Recognition of a bacterial DUF5678 protein by an antibody Fv

The target is a bacterial DUF5678 domain-containing protein, possibly just one domain of it.

Target sequence: MTSSTTASEWTSADSARAQQIWDEYLRSHDVSQQQGQAVGIDPVTGHVWFGRTALDIRKQMQAAGDAVPLFFLRVGQDHYLRKGGRR

Starting Fv, heavy and light variable domains: VH: QVQLVQSGAEVKKPGSSVKVSCKASGGSSDNVLIHWVRQAPGQGLEYLGYIIPDQDYSNYNEKFKGRVTITADKSTSTAYMELSSLRSEDTAVYYCARIPNMFSMEGLAYWGQGTMVTVSS VL: DVVMTQSPLSLPVTLGQPASISCRSSQSLVFDGTNTFLYWFQQRPGQSPRRLIYKASNRASGVPDRFSGSGSGTDFTLKISRVEAEDVGVYYCMQDMHAPPTFGQGTKLEIK

Folding the sequences together gives this model.
């Protein structure tokens, strides 16, 4: 089991931070090669992870010694975000 | 729409444990956070903690350090909250609640019906 | 933890009259100047809480337009423009800006 820092409870501030990180990532990176992939975003460090599934990303994080919760979405599913509770 | 159905009322002795279930139906299973909140008789709402089943990650309010465990079974869409070393002041209605998803900043949109836990000697 | 203070704690109102509930937080609930993580819930007798207002001023789906929320920073208000019998219950504010999320102590609305 990888060591983790005890995280505080997830709040709307964490979701908002993660969305800002993703918006900035999209402004500075071409993600066309990752279309349809899962994206995990760490709202504390700003790290952006890619994988086929949330589980795959979790495995990458565990291998890197990171165990914090992530904000997950899929590349190219901006309408999913809007349908799921954001515009 | 999402519906959250909780297990039935329980009467417990001090020092024992209780495990409350919360079964979800409807809605997306991706990026789900299941929160647990309680309400003592005649009192307000108090946050216990949460679980993100997709990530096998849970975290708890420090007030309940060492006494609360929150787990989930994705195959049955069910979250569980277990409170140990029960005291009379743990008598409360326990709720599970859920935001629409982690992307949403719309707050706790979906609530279970509540589970009354009575701790009496 | 952020302390949420509601006023009044008991609010008897005549049917058809307006009602106003105050909520004050011990810390600012503003995230970035446009997102304020303050929420209002209604709990009718014997029922689970129901979300009324999110992000200080946004009415949740299915909530009548006689309910409105306002305020910023640390001072917030829930208003009911014309109280109906179905509005009886306890109203809670909640902050979701600072961990852990915390609730006000509740305001019990009763019909005189």
């Amino acid at each position: 089991m990888t060591s983790s820092t005890t995280a505080s409870e997830w709040t709307s501030a964490d979701s908002a931070r993660a969305q800002q990180i993703w918006d900035e990532y999209l402004r500075s990176h071409d993600v066309s090669q990752q279309q349809g992939q899962a994206v995990g975003i760490d709202p504390v460090t700003g790290h952006v992870w890619f994988g086929r599934t949330a589980l795959d990303i979790r495995k990458q994080m565990q291998a890197a010694g990171d165990a914090v919760p992530l904000f997950f979405l899929r590349v190219g599913q901006d309408h999913y975000l809007r349908k799921g509770g954001r515009r | 729409q999402v519906q959250l159905v909780q297990s039935g009322a329980e009467v417990k002795k001090p020092g024992s444990s209780v495990k409350v279930s919360c079964k979800a139906s409807g809605g997306s299973s991706d990026n789900v956070l299941i929160h647990w909140v309680r309400q003592a008789p005649g009192q307000g709402l108090e946050y216990l903690g949460y679980i993100i089943p997709d990530q096998d990650y849970s975290n708890y309010n420090e007030k309940f350090k060492g006494r609360v465990t929150i787990t989930a079974d994705k195959s049955t869409s069910t979250a569980y909250m277990e409170l140990s070393s029960l005291r009379s002041e743990d008598t409360a209605v326990y709720y599970c609640a859920r935001i629409p998803n982690m992307f949403s900043m719309e707050g706790l949109a979906y609530w279970g019906q509540g589970t009354m836990v009575t701790v009496s000697s | 933890d952020v302390v949420m203070t509601q006023s009044p704690l008991s609010l008897p109102v005549t049917l058809g009259q307006p009602a106003s509930i105050s909520c004050r937080s011990s810390q600012s609930l503003v995230f970035d100047g446009t997102n304020t993580f303050l929420y209002w819930f209604q709990q009718r007798p014997g029922q689970s809480p129901r979300r009324l207002i999110y992000k200080a001023s946004n009415r949740a789906s299915g909530v009548p337009d006689r309910f409105s929320g306002s305020g910023s920073g640390t001072d917030f208000t829930l208003k009911i423009s014309r109280v109906e019998a179905e509005d009886v219950g306890v109203y809670y504010c909640m902050q979701d800006m600072h961990a852990p999320p915390t609730f006000g102590q509740g305001t019990k609305l009763e019909i005189k």

The site spans the target's loop from Thr6 to Thr11, the following helix through Gln20, Arg58 on another helix, and a loop and strand from Ala67 to Leu73. Binder residues are marked heavy or light and numbered sequentially along each chain; unmarked residues are the target's. All structures and binding changes here are computational predictions, not experimental observations.

1. With tyrosine in place of heavy Leu33, predicted binding holds steady. Either side chain in CDR-H1 rests against Trp10, but the pose shifts and heavy Met102 trades its contact with Trp10 for Phe72. The starting Fv remains the working design.

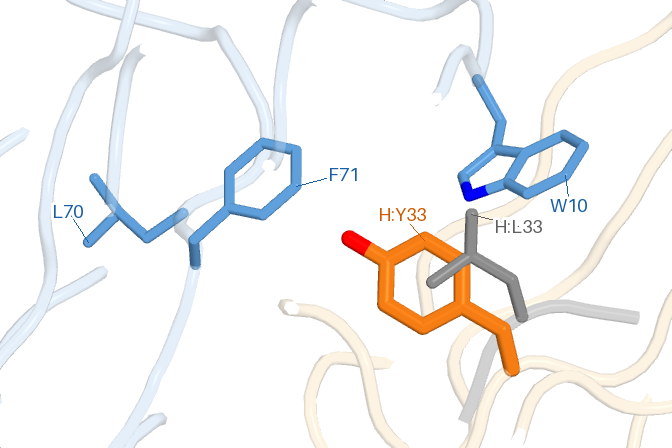
Tyrosine (orange) in place of heavy Leu33 (gray), with target Trp10, Leu70 and Phe71 (blue). Dashes in these pictures mark polar contacts in a single prediction; the text follows the consensus of the predictions, so the two can differ.

2. Following the introduction of serine in place of light Phe37 and aspartate in place of light Tyr39, the modelled complex is far less stable. The phenylalanine covers Ser12, Ala13 and Ala16, and the tyrosine hydrogen-bonds to Ser12. No reliable pose emerges with the small polar replacements, and both are dropped.

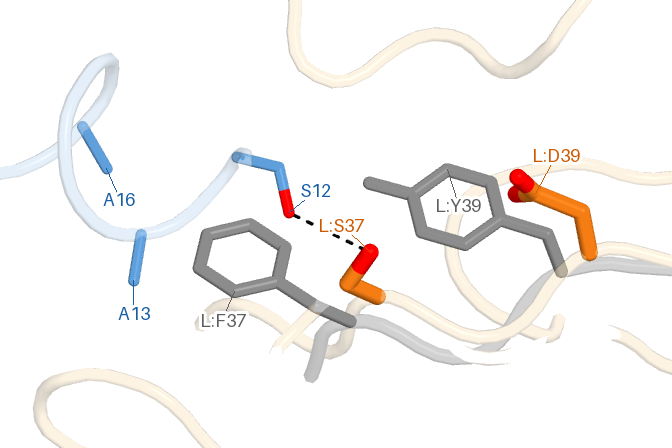
Serine and aspartate in place of light Phe37 and Tyr39, with target Ser12, Ala13 and Ala16.

3. The prediction for tyrosine in place of heavy Phe103 is a gain in affinity. In CDR-H3, phenylalanine touches Phe71, Leu73, Tyr80 and Leu81 and bonds to Gln19 through its backbone. In a shifted pose, tyrosine lies against Phe71 and Gln19 and hydrogen-bonds to the latter, suggesting that a hydroxyl suits this polar edge of a hydrophobic patch. The edit is kept.

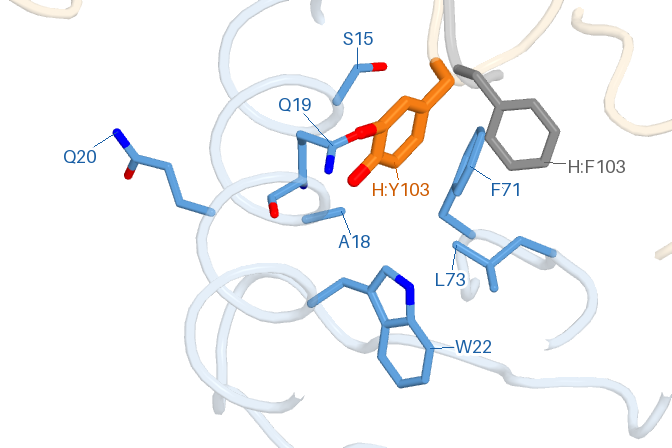
Tyrosine in place of heavy Phe103, with target Gln19, Phe71 and Leu73.

4. With isoleucine in place of heavy Met105 and tyrosine in place of light His98, computed affinity goes down. Isoleucine retains Ser12 but loses Ala16, while either light-chain ring only grazes Thr11. Reduced helix coverage may explain the loss, though the edits cannot be separated. Neither is kept here.

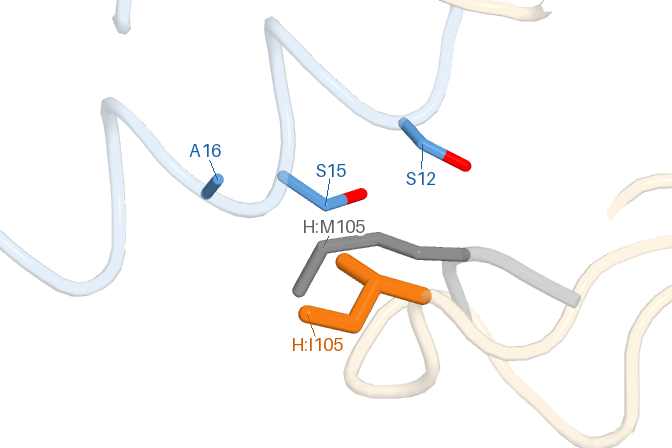
Isoleucine in place of heavy Met105, with target Ser12, Ser15 and Ala16.

5. With asparagine in place of light Ala99, the Fv is predicted to bind less tightly. Asparagine preserves the contact with Glu9 and adds a hydrogen bond to its backbone, which perhaps fails to repay the cost of stripping water from the amide. Alanine stays.

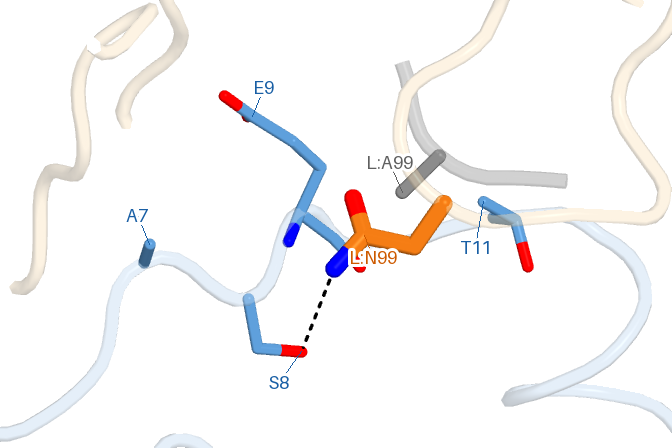
Asparagine in place of light Ala99, with target Ser8, Glu9 and Thr11.

6. With phenylalanine in place of heavy Tyr103 and isoleucine in place of light Pro101, modelled binding is about unchanged. Phenylalanine keeps Phe71, adds Tyr80 and bonds to Gln19 through its backbone. Isoleucine exchanges proline's Thr11 contact for a backbone hydrogen bond to Glu9. The effects may offset each other, and neither edit is adopted.

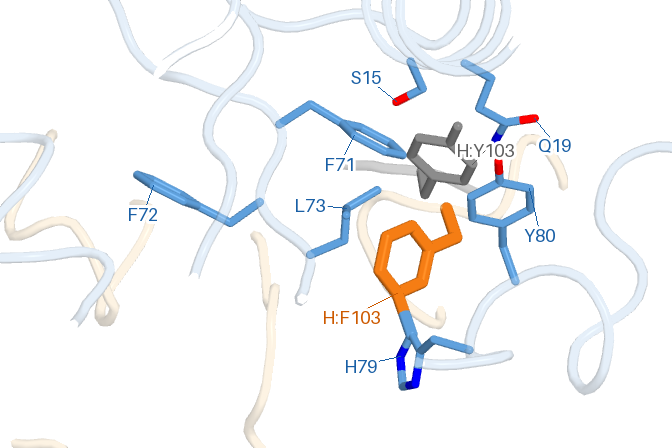
Phenylalanine in place of heavy Tyr103, with target Gln19, Phe71 and Tyr80.

7. Following the introduction of arginine in place of light Phe37, the computed complex is far less stable. Packing on Ser12, Ala13 and Ala16 gives way to an uncertain pose. A flexible, charged side chain probably makes a poor cover for these small, neutral residues. Phenylalanine stays.

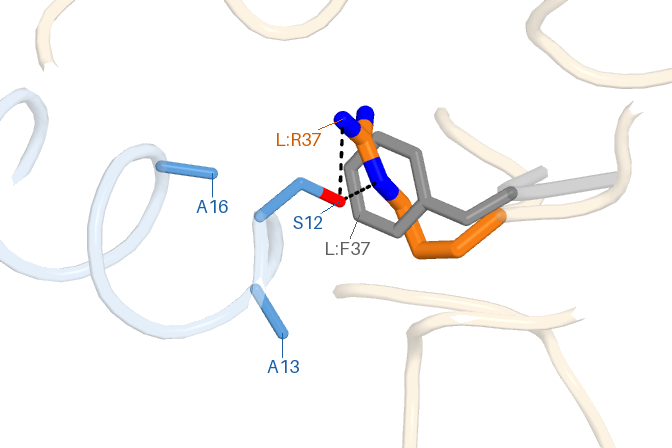
Arginine in place of light Phe37, with target Ser12, Ala13 and Ala16.

8. For tyrosine in place of heavy Met102, glycine in place of heavy Tyr103 and tyrosine in place of light Phe31, the prediction is no real difference. Heavy Tyr102 loses Trp10 but bonds to the Leu70 backbone, and glycine gives up the packing on Gln19 and Phe71. Light Tyr31 adds hydrogen bonds to Gln20 and the Arg17 backbone. New bonds may balance lost packing; the working design stands.

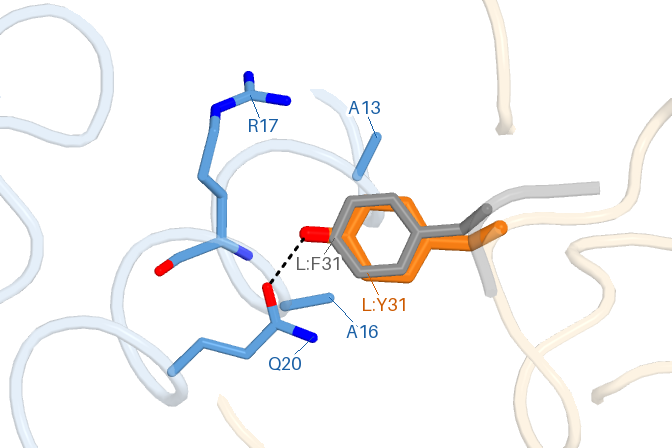
Tyrosine in place of light Phe31, with target Ala13, Ala16, Arg17 and Gln20.

9. With valine in place of heavy Pro100 and tyrosine in place of light His98, predicted affinity goes up. Before and after, the heavy position makes no lasting target contact and the light one merely brushes Thr11. Elsewhere, heavy Asp30, heavy Asn59 and heavy Tyr103 gain hydrogen bonds to the backbones of Leu81, Ser8 and Tyr80, respectively. The benefit may be indirect, through loop shape. Both edits are kept.

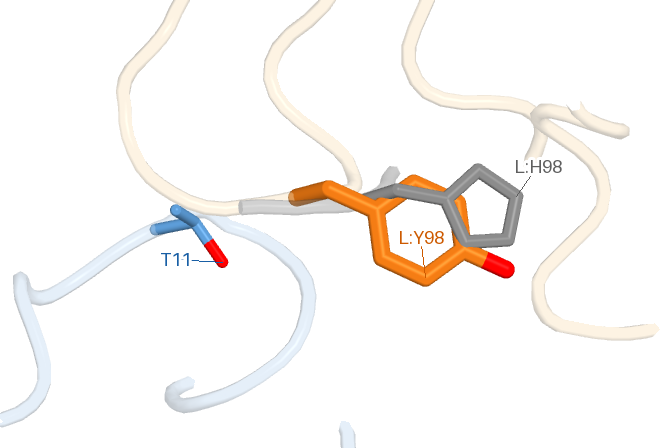
Tyrosine in place of light His98, with target Thr11.

10. With isoleucine in place of both heavy Ser104 and heavy Met105, and glutamate in place of light Gly33, the modelled Fv binds more tightly. Only heavy Ile105 steadily touches the target, covering Ser12, Ser15 and Ala16 as methionine does. Heavy Ile52 reaches Pro69, and hydrogen bonds form to Ser8 and Gln20 while others to Leu81 and Ser15 disappear. No single edit can be credited, and all three are kept.

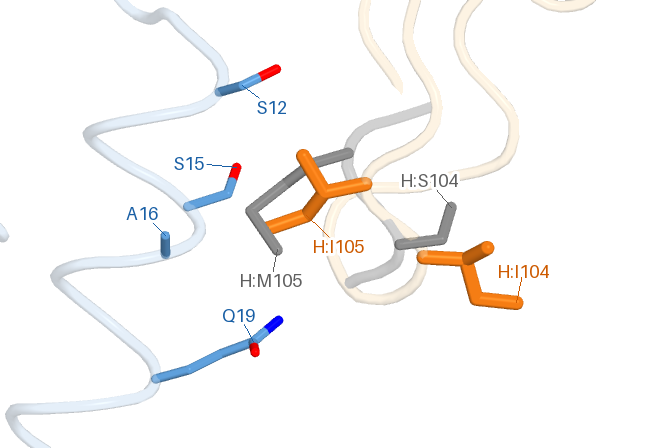
Isoleucines in place of heavy Ser104 and Met105, with target Ser12, Ser15, Ala16 and Gln19.

11. With tyrosine in place of heavy Gln55, predicted binding weakens sharply. This CDR-H2 position keeps Pro69, Phe72 and its bond to the Leu70 backbone. The ring also meets Arg58, which loses its hydrogen bond to the backbone of heavy Asp54, possibly through crowding. Glutamine stays.

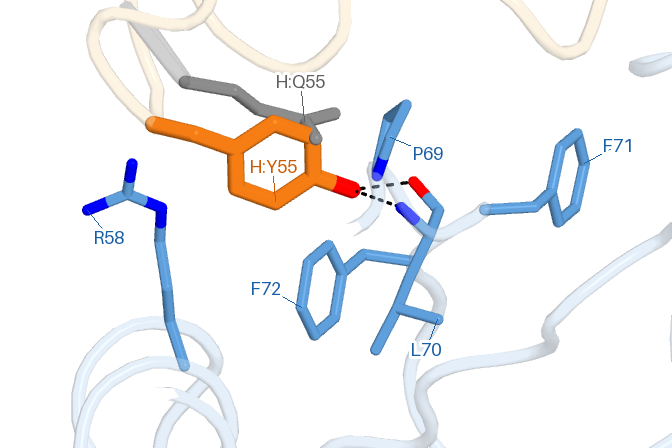
Tyrosine in place of heavy Gln55, with target Arg58, Pro69, Leu70 and Phe72.

12. Following the introduction of phenylalanine in place of heavy Met102, the modelled complex is far less stable. Packing on Trp10 and Phe71 persists, but the backbone bond to Gln19 goes, as do CDR-H2 contacts with Pro69 and Arg58. Flexible methionine may fit this version of the loop better, although a ring is tolerated among the edits of trial 8. Methionine stays.

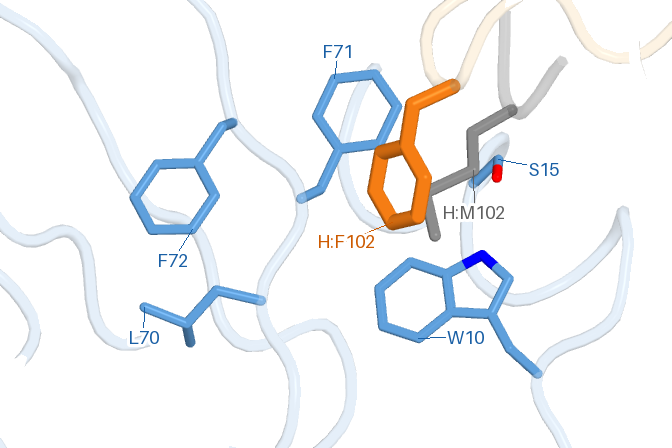
Phenylalanine in place of heavy Met102, with target Trp10, Ser15 and Phe71.

13. The prediction for tyrosine in place of light Phe37 is a large loss in affinity. Both rings cover Ser12, Ala13 and Ala16, while light Asp96 rearranges its bonds with Thr11 and Ser12. These contacts hardly explain so large a loss, though burying a hydroxyl may be costly. The edit is dropped.

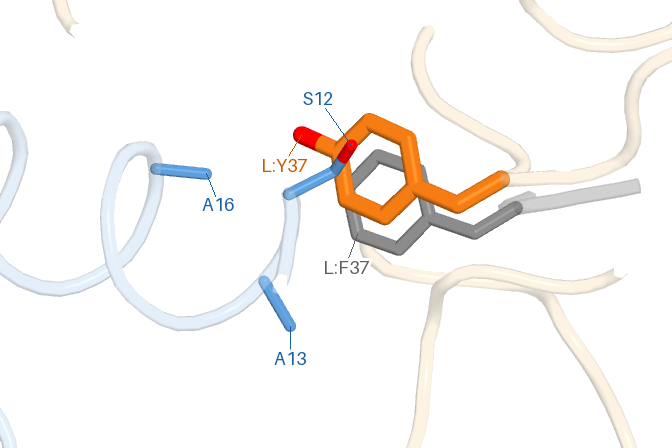
Tyrosine in place of light Phe37, with target Ser12, Ala13 and Ala16.

14. With glycine in place of heavy Tyr103, computed affinity goes down steeply. Packing on Phe71 and hydrogen bonds to Gln19 and Phe72 vanish, and the glycine backbone bonds to Ser12 in a shifted pose. The ring seems to anchor this design, whereas the accompanying edits in trial 8 may make up for its absence. Tyrosine stays.

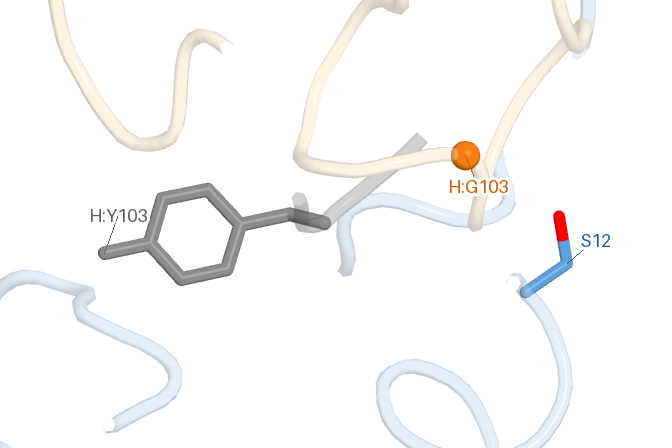
Glycine in place of heavy Tyr103, with target Ser12 and the old binder laid onto the new pose.

15. With alanine in place of heavy Tyr57, the Fv is predicted to bind about as tightly. Alanine still touches Pro69 but loses the hydrogen bond to the Ser8 backbone, so ring and hydroxyl appear dispensable. The working design is unchanged.

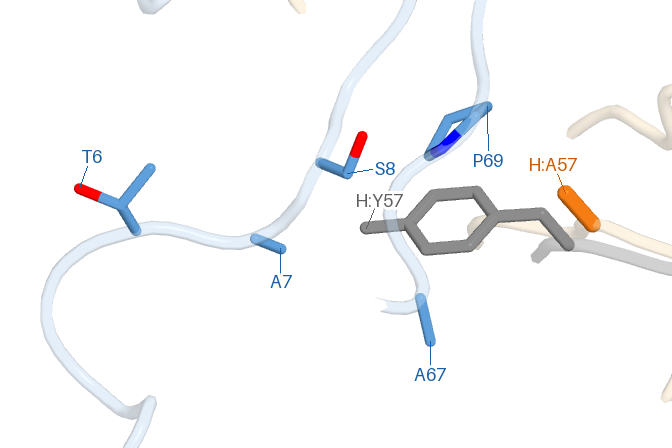
Alanine in place of heavy Tyr57, with target Ser8, Ala67 and Pro69.

16. With valine in place of heavy Ile52 and methionine in place of light Phe37, modelled binding weakens greatly. The shorter valine no longer holds Pro69, and methionine keeps Ser12 but uncovers Ala13 and Ala16. Either loss of nonpolar contact could contribute, and both edits are dropped.

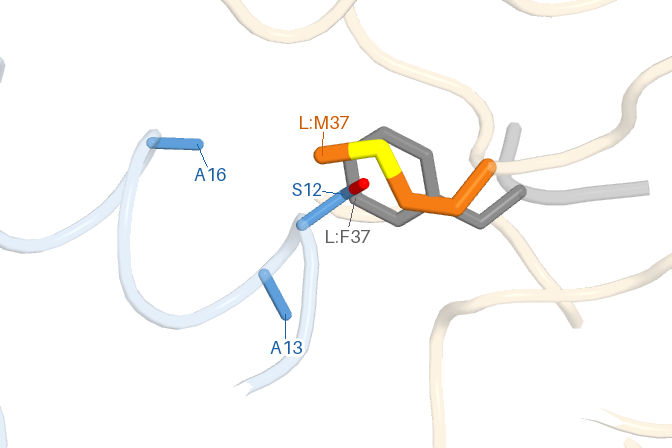
Methionine in place of light Phe37, with target Ser12, Ala13 and Ala16.

17. Following the introduction of proline in place of heavy Ile105 and histidine in place of light Tyr98, the computed complex is less stable. Proline leaves Ser15 and Ala16 and only skims Ser12, while heavy Tyr103 loses its bond to Gln19. The light position stays marginal at Thr11. Lost helix packing is a plausible cause, though not isolated. Neither edit is kept.

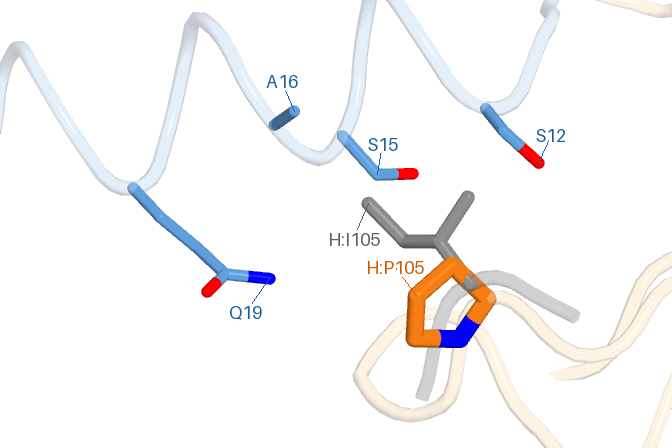
Proline in place of heavy Ile105, with target Ser12, Ser15, Ala16 and Gln19.

The best design is the working design from trial 10, predicted to bind far better than the start. It carries heavy-chain Val100, Tyr103, Ile104 and Ile105, and light-chain Glu33 and Tyr98.

Final Fv: VH: QVQLVQSGAEVKKPGSSVKVSCKASGGSSDNVLIHWVRQAPGQGLEYLGYIIPDQDYSNYNEKFKGRVTITADKSTSTAYMELSSLRSEDTAVYYCARIVNMYIIEGLAYWGQGTMVTVSS VL: DVVMTQSPLSLPVTLGQPASISCRSSQSLVFDETNTFLYWFQQRPGQSPRRLIYKASNRASGVPDRFSGSGSGTDFTLKISRVEAEDVGVYYCMQDMYAPPTFGQGTKLEIK

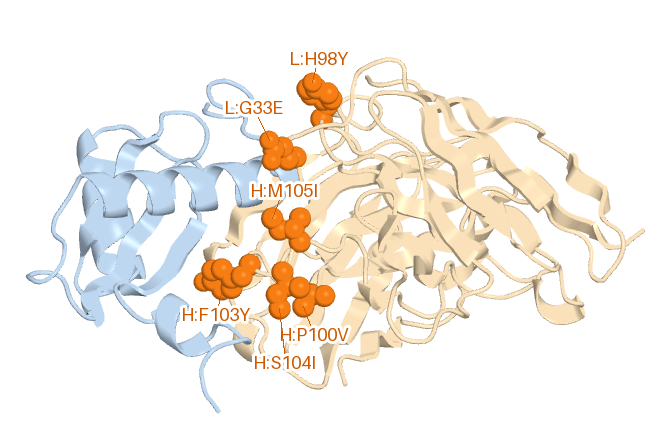
The final complex, with the target pale blue, the binder pale orange and side chains that differ from the start as orange spheres.

On the target's helix, the predictions favor a flat, nonpolar cover over Ser12, Ala13 and Ala16. Light Phe37 supplies it, and every trial replacing it fares far worse, even with tyrosine. Around it, light Phe31 and heavy Ile105 extend the hydrophobic packing, while light Tyr39 and light Asp96 hydrogen-bond to Ser12.

On the strand and loops, they favor flexible heavy Met102 against Trp10 and Phe71, aromatic heavy Tyr103 beside Phe71 and Gln19, slender, polar heavy Gln55 at the Leu70 backbone, and small light Ala99 at Glu9. They disfavor a ring introduced alone in place of heavy Gln55 or heavy Met102, and glycine alone in place of heavy Tyr103. An added hydrogen bond does not assure a predicted gain, and loop residues with little target contact are worth varying in combination.